User: The target is a PilZ domain-containing protein from Rhizobiaceae: MSMLMHVADAKPGQPTTLYKHFYIERPCRILVVGQHLKTKKKYRALLRHISIGGAMLDFSANILLPHHFFLEIEGFREEIGSSLVHRRGTELGLRFNMPLETGFVSRLIRMDFASGAI

The starting minibinder is: PSPEEIRKGLQVLGVMVMEYKDLAKNAGPEEREKIKEELQEKYASLISDPEYKEIIFKEFREKVSQ

The two are predicted to dock like this:
């Protein structure tokens, strides 16, 4: 799949489809905050596509996910507050609680080209 | 606080508000107060600056008040 933009149509009532989506392959982690132990656990995943409003991951950890958690993308320090949209097998769809800056997405795409796709 | 710490605090605030809305959906006033306290305790360690943490928790309570 080329990095050509997966242009989301602007249909009302579909927030995760309101933004341009980009296909990417980048390691990431899901940070889950524990309720009673105040623990922070990180689970490895693979980012498959991203927009300023959400992402799709390959996520194979055998755990129950809370509805809200954080996404950490390899190479970036930001912990991105996220909400679970769906989980089907290893497919994990999430929405960002606050849209990402377009500059962040552009930089992410540029780094993916630099690290492996070129 | 640095711009990075500010952005992290806002991300934590957003998660707390969204989680509160889920947990408090059909909760009465006493349960809602307990949920707010539990969420503050749950996320406290993600914000290291104690003054900034208090600002974030104040904003959390304001945003979820009816």
């Amino acid at each position: 799949m080329s990095m050509l933009m997966h242009v989301a149509d602007a249909k009302p009532g579909q927030p995760t489809t309101l933004y341009k989506h980009f296909y990417i392959e980048r390691p990431c982690r899901i940070l889950v905050v524990g309720q009673h132990l105040k623990t922070k656990k990180k689970y490895r995943a693979l980012l498959r596509h991203i927009s300023i409003g959400g992402a799709m991951l390959d996520f194979s950890a055998n755990i129950l996910l809370p509805h809200h958690f954080f996404l950490e993308i390899e190479g970036f320090r930001e912990e991105i507050g996220s909400s679970l949209v769906h989980r089907r097998g290893t497919e994990l769809g999430l929405r960002f609680n606050m849209p990402l800056e377009t500059g962040f997405v552009s930089r992410l795409i540029r780094m993916d080209f630099a690290s492996g796709a070129i | 606080p640095s711009p990075e710490e500010i952005r992290k605090g806002l991300q934590v605030l957003g998660v707390m508000v969204m989680e509160y809305k889920d947990l408090a959906k059909n909760a009465g006033p006493e349960e809602r107060e307990k949920i707010k306290e539990e969420l503050q305790e749950k996320y406290a360690s993600l914000i290291s600056d104690p003054e900034y943490k208090e600002i974030i928790f104040k904003e959390f309570r304001e945003k979820v008040s009816q």

Advisor: The binding verdicts here rest on predicted structures of the interface, so both are computed, not measured.

User: What does K63L do to the binder?

Advisor: Predicted binding is reduced. Position 63, in helix 3, makes no lasting target contact as lysine or leucine. Elsewhere, binder M18 gains contact with target N97 and binder E41 loses its salt bridge to target K38, but the link to this substitution is unclear.

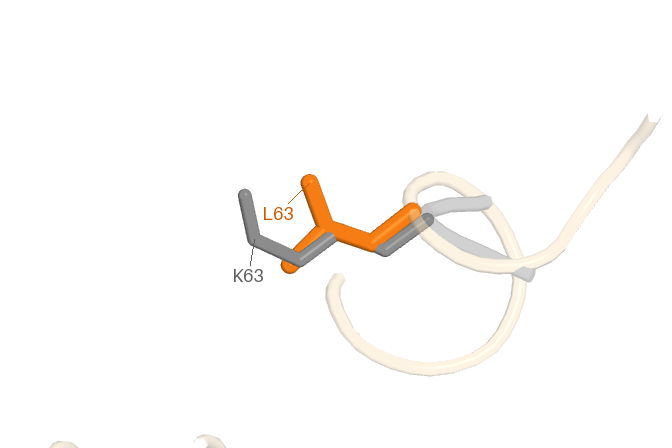
K63L, with no target residue near enough to draw; close-ups show old side chains in gray, new ones in orange and target residues in blue. Here and below, any dashes link polar atoms that lie close in one sampled model; the text counts only contacts that most of the models share.

User: What about L10F/K42A/L46K?

Advisor: Predicted binding is greatly reduced, and the binder cannot be placed reliably. In the starting design, L10 of helix 1 grazes target M98. In helix 2, K42 lies against target V33 and Q35, hydrogen bonding to Q35, while L46 rests on target K40 and F70. Shortening K42 or putting a positive charge beside K40 could each hurt, but their effects cannot be separated.

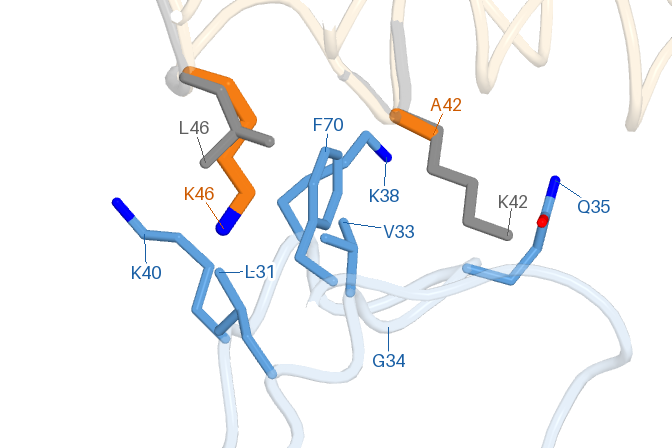
K42A and L46K laid onto the earlier pose, near target V33, Q35, K40 and F70.

User: And E4Q/K8R/Y43Q?

Advisor: Predicted binding is sharply reduced, with no dependable pose. The original E4 and K8, in helix 1, form salt bridges with target R77 and E79, and Y43, in helix 2, covers target V33 and F70. The design removes both a charge and an aromatic ring, and either might matter.

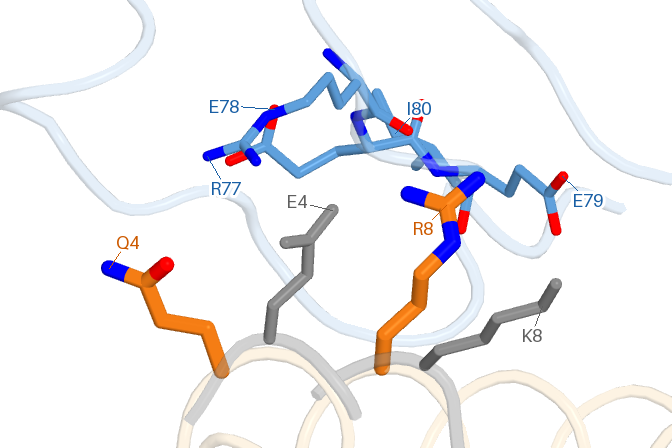
K8R and E4Q laid onto the earlier pose, near target R77, E78 and E79.

User: How does K42E fare alone?

Advisor: It greatly reduces predicted binding and leaves the pose uncertain. Glutamate is shorter than lysine and oppositely charged, so it probably cannot reproduce the packing on target V33 and the hydrogen bond to target Q35.

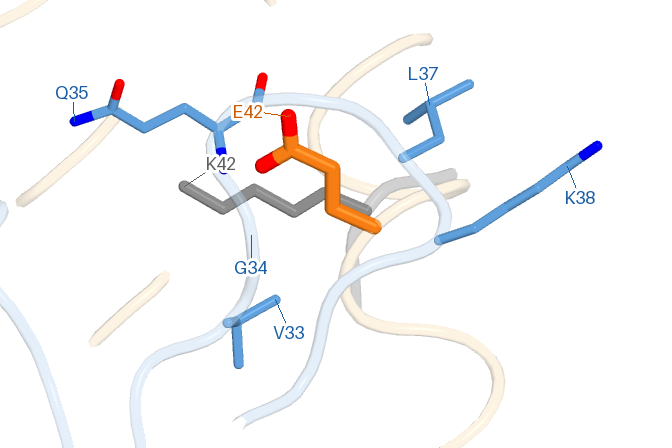
K42E beside target V33, G34 and Q35.

User: What happens with E4R/R7L/S45E?

Advisor: Predicted binding is essentially unchanged, so the starting design remains the running best. R4 still leans on target R77, although like charges replace the salt bridge. Position 7 loses its faint contact with target E78, and position 45, in helix 2, goes from brushing target K40 to lying against target K38. The salt bridge may be dispensable, or the substitutions may offset one another.

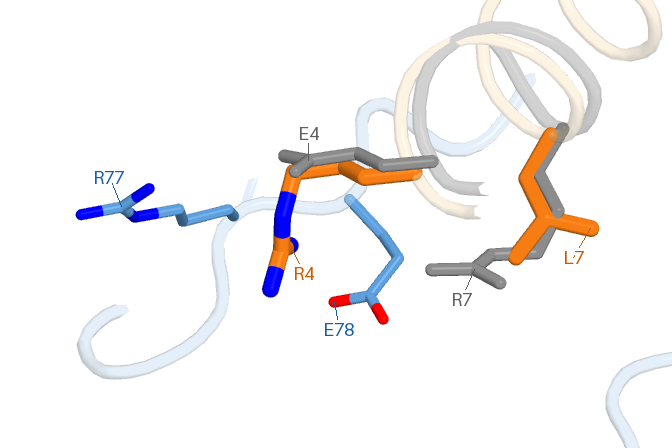
E4R and R7L near target R77 and E78.

User: What about K8N/E19A/L46Q?

Advisor: This design has much reduced predicted binding and no reliable pose. It removes the charge that pairs K8 with target E79, trims E19 of helix 1, which only skims target Q35 and H68, and puts a polar group where L46 meets target K40 and F70. No single substitution can be blamed.

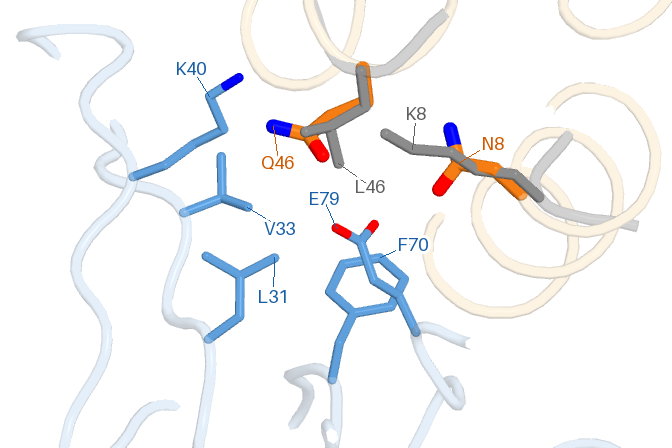
L46Q and K8N laid onto the earlier pose, near target K40, F70 and E79.

User: And S45D?

Advisor: Predicted binding is improved, making this the running best. Serine brushes target K40, whereas aspartate brushes target K38. A negative charge near two lysines may help, but such light contact explains little, and glutamate here brings no net gain within E4R/R7L/S45E.

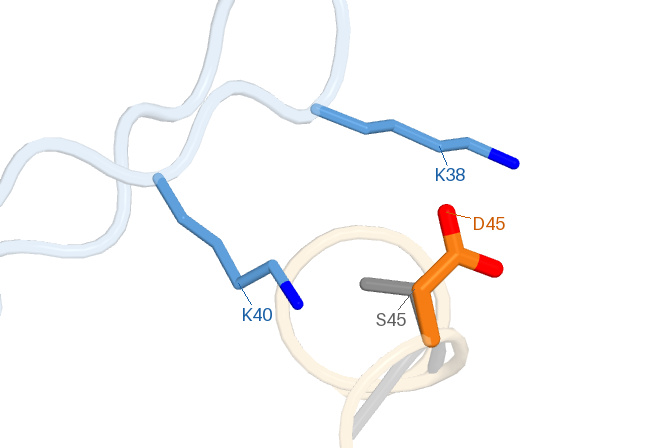
S45D near target K38 and K40.

User: With D45 in place, what does E4R/Q11N/R32K do?

Advisor: It improves predicted binding, and all three substitutions carry forward. Position 4 rests against target R77 before and after. In helix 1, N11 keeps glutamine's hydrogen bond to the target G81 backbone and its contacts with E79 and I80, while trading packing on M98 for G81. Position 32, in helix 2, stays clear of the target. The gain cannot be assigned to any one of them.

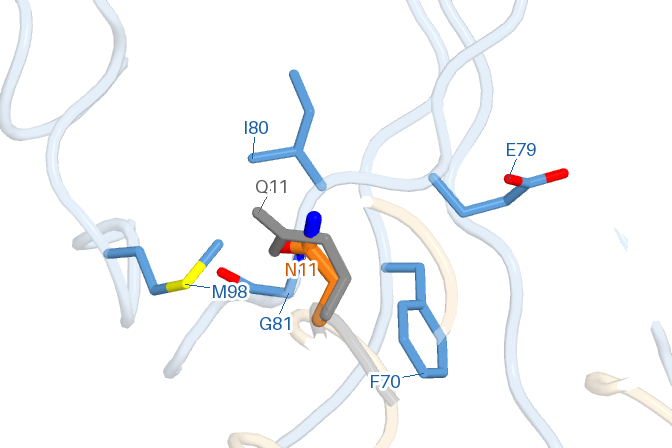
Q11N among target E79, I80, G81 and M98.

User: What about V15S?

Advisor: The result is a large reduction in predicted binding. V15, in helix 1, sits against target F70 and G81. Serine keeps F70 and hydrogen bonds to target N97, but loses G81, as does binder N11. Binder M18 also moves from target H68 to N97. The new bond apparently cannot replace valine's nonpolar bulk.

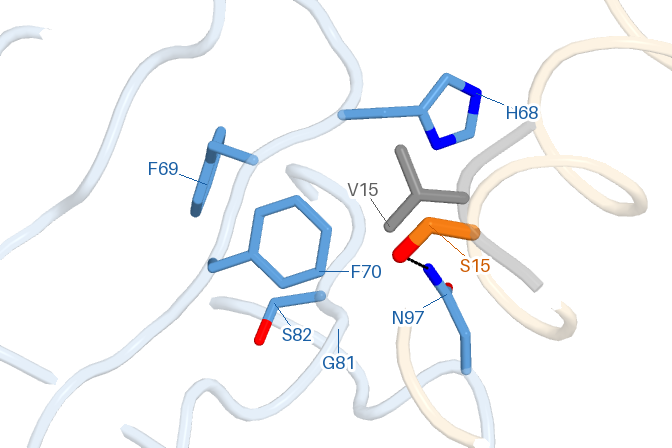
V15S near target F70, G81 and N97.

User: How does K63L fare on the running best?

Advisor: Predicted binding is reduced here too. Neither side chain holds a target contact, and a new contact between binder L10 and target L4 does not explain the loss.

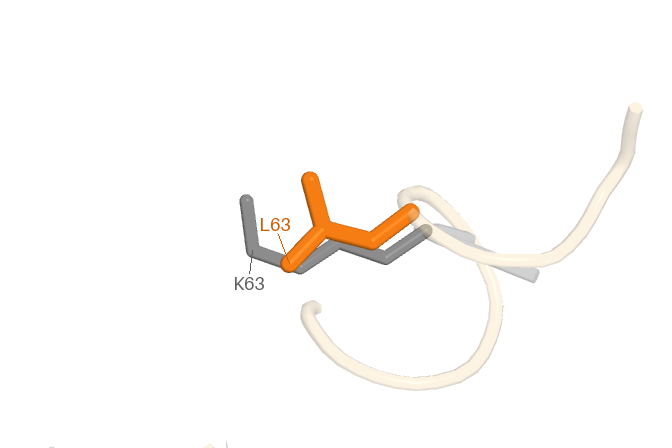
K63L, with no target residue close enough to show.

User: And G14S?

Advisor: Improved predicted binding makes this the new running best. Glycine, in helix 1, hardly reaches target N97, whereas serine packs against it and forms a hydrogen bond. Binder N11 also gains contact with target M98. Serine likely helps by adding a polar contact with no existing side chain sacrificed.

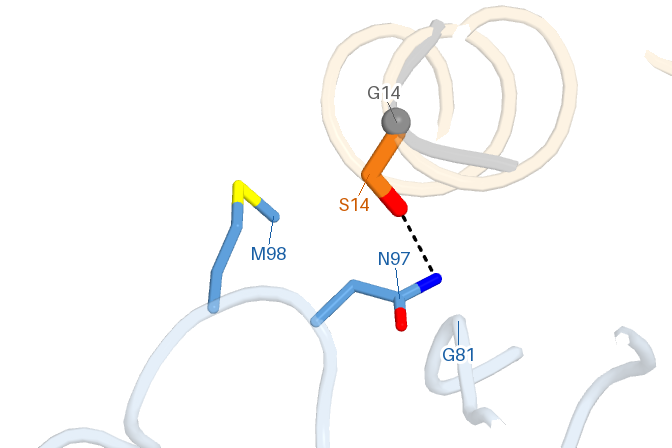
G14S near target G81, N97 and M98.

User: With S14 kept, what does R4L do?

Advisor: It leaves predicted binding about the same. Leucine gives up arginine's hydrogen bond to the target R77 backbone, but removes the like-charge pairing and lies against R77 and E78. Binder R7 gains contacts with target E78, P99 and E101, while binder K8 loses packing on target E79. These changes may balance out.

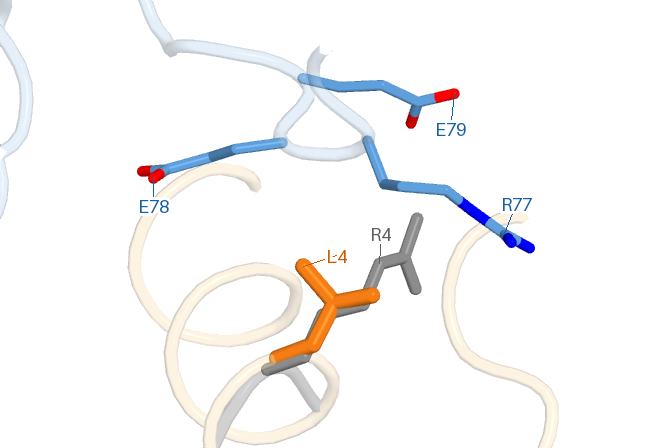
R4L beside target R77, E78 and E79.

User: What about K42L?

Advisor: Predicted binding is heavily reduced, and no trustworthy pose emerges. In the running best, K42 lies along target V33, G34 and Q35. Since leucine and glutamate both fare badly, the site seems to need lysine's long reach, its positive tip, or both.

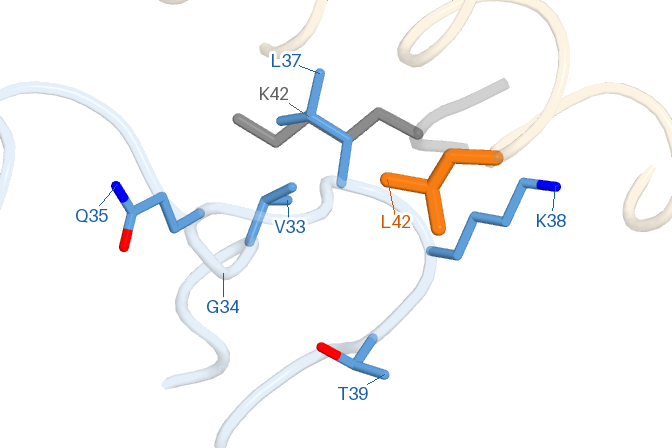
K42L near target V33, G34 and Q35.

User: And K8H?

Advisor: There is no real change in predicted binding. Histidine only grazes target E79, losing lysine's salt bridge. Binder R7 picks up target E78, M98 and the P99 backbone, which may compensate.

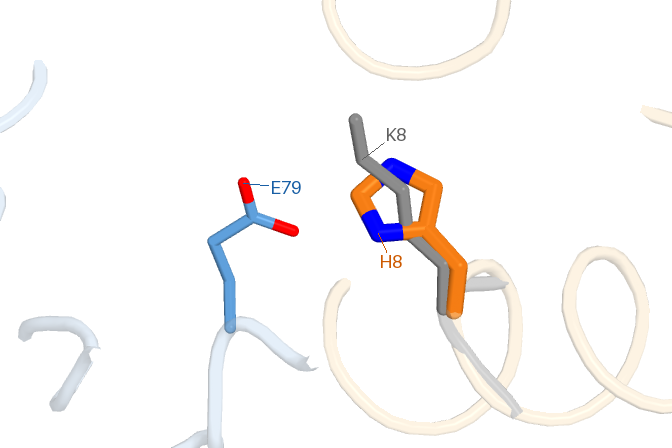
K8H beside target E79.

User: What does E19A do alone?

Advisor: Predicted binding holds steady. Both glutamate and alanine just skim target H68, so this side chain seems to contribute little. Elsewhere, binder N11 gains a hydrogen bond to target E78, while binder K8 and K42 lose packing on target E79 and G34, respectively.

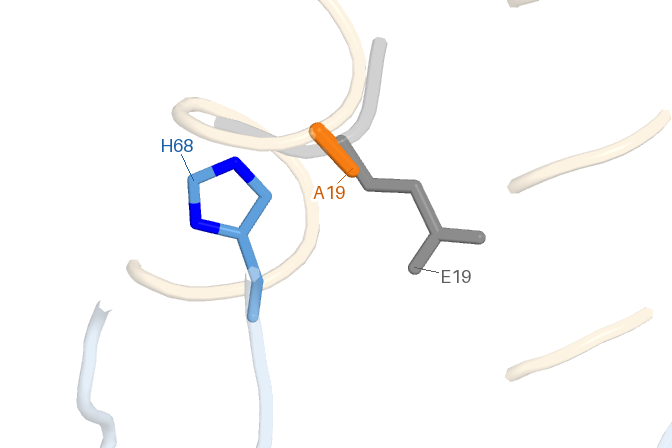
E19A near target H68.

User: And Y43Q alone?

Advisor: Predicted binding is greatly reduced. Tyrosine covers target V33 and F70, but glutamine holds no target contact. The binder shifts, and its K8 and N11 lose contact with target E79. The aromatic ring probably anchors helix 2 on this nonpolar patch, and its loss could also account for the E4Q/K8R/Y43Q result.

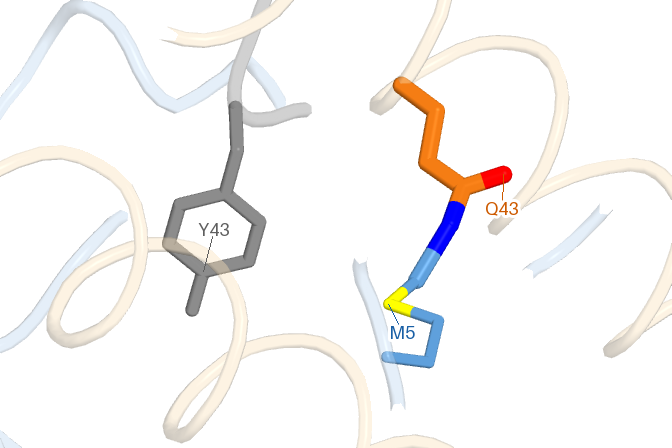
Y43Q near target M5, with the old binder laid onto the new pose.

User: What happens with D22V?

Advisor: A steep reduction in predicted binding follows. D22, in helix 1, hydrogen bonds to target H68, which valine's side chain cannot do. The binder moves, leaving V22 faintly touching target T102, while binder V15 loses target G81 and binder K42 loses target G34 and Q35. The hydrogen bond likely helps hold both helices in position.

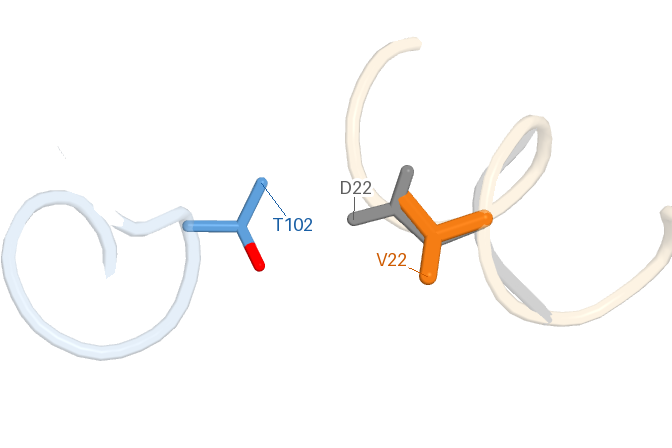
D22V near target T102, with the old binder laid onto the new pose.

User: What about N11Q?

Advisor: Predicted binding is effectively unchanged, so N11 stays. Glutamine loses packing on target G81 and M98, but keeps E79, I80 and the hydrogen bond to the G81 backbone. Either amide appears adequate, which cautions against crediting Q11N for the earlier gain.

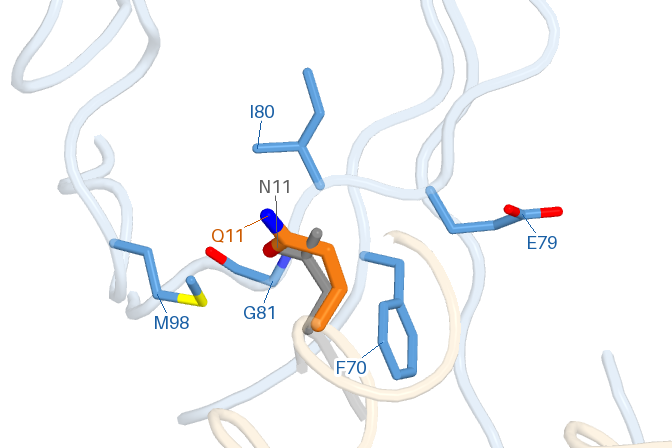
N11Q among target E79, I80, G81 and M98.

User: Which design is best overall?

Advisor: The one carrying E4R/Q11N/G14S/R32K/S45D. Its predicted binding is greatly improved over the start, and its interface is modelled with confidence.

Its sequence is: PSPREIRKGLNVLSVMVMEYKDLAKNAGPEEKEKIKEELQEKYADLISDPEYKEIIFKEFREKVSQ

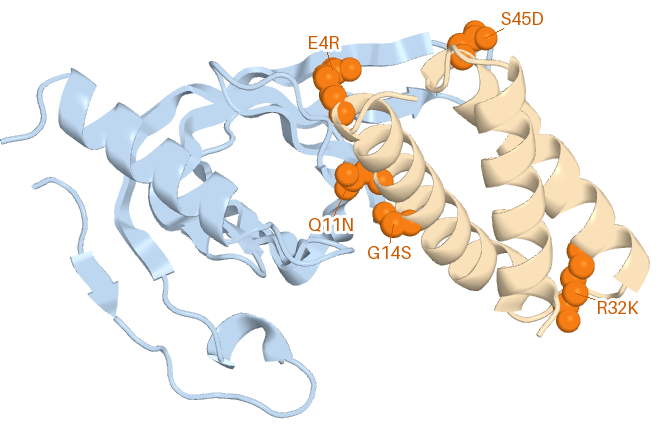
The final complex, with the target pale blue, the binder pale orange and side chains that differ from the start as orange spheres.

User: What does this target want from a binder?

Advisor: The predictions favor nonpolar cover for the target's strands around V33, F70 and G81, supplied by valine at binder position 15 and an aromatic ring at 43. Binder V12 and L46 also meet F70, though neither is tested alone. Around that patch, they favor lysine at 42 along target V33 to Q35, aspartate at 22 for target H68, serine at 14 for target N97, and an amide at 11 for the target G81 backbone. Aspartate at 45, near target K38, also helps. Binder positions 4, 8 and 19 are more forgiving.

The substitutions to avoid are polar replacements for V15 or Y43, a nonpolar replacement for D22, and glutamate or leucine at 42. Leucine at 63 also reduces predicted binding, although it lies away from the interface.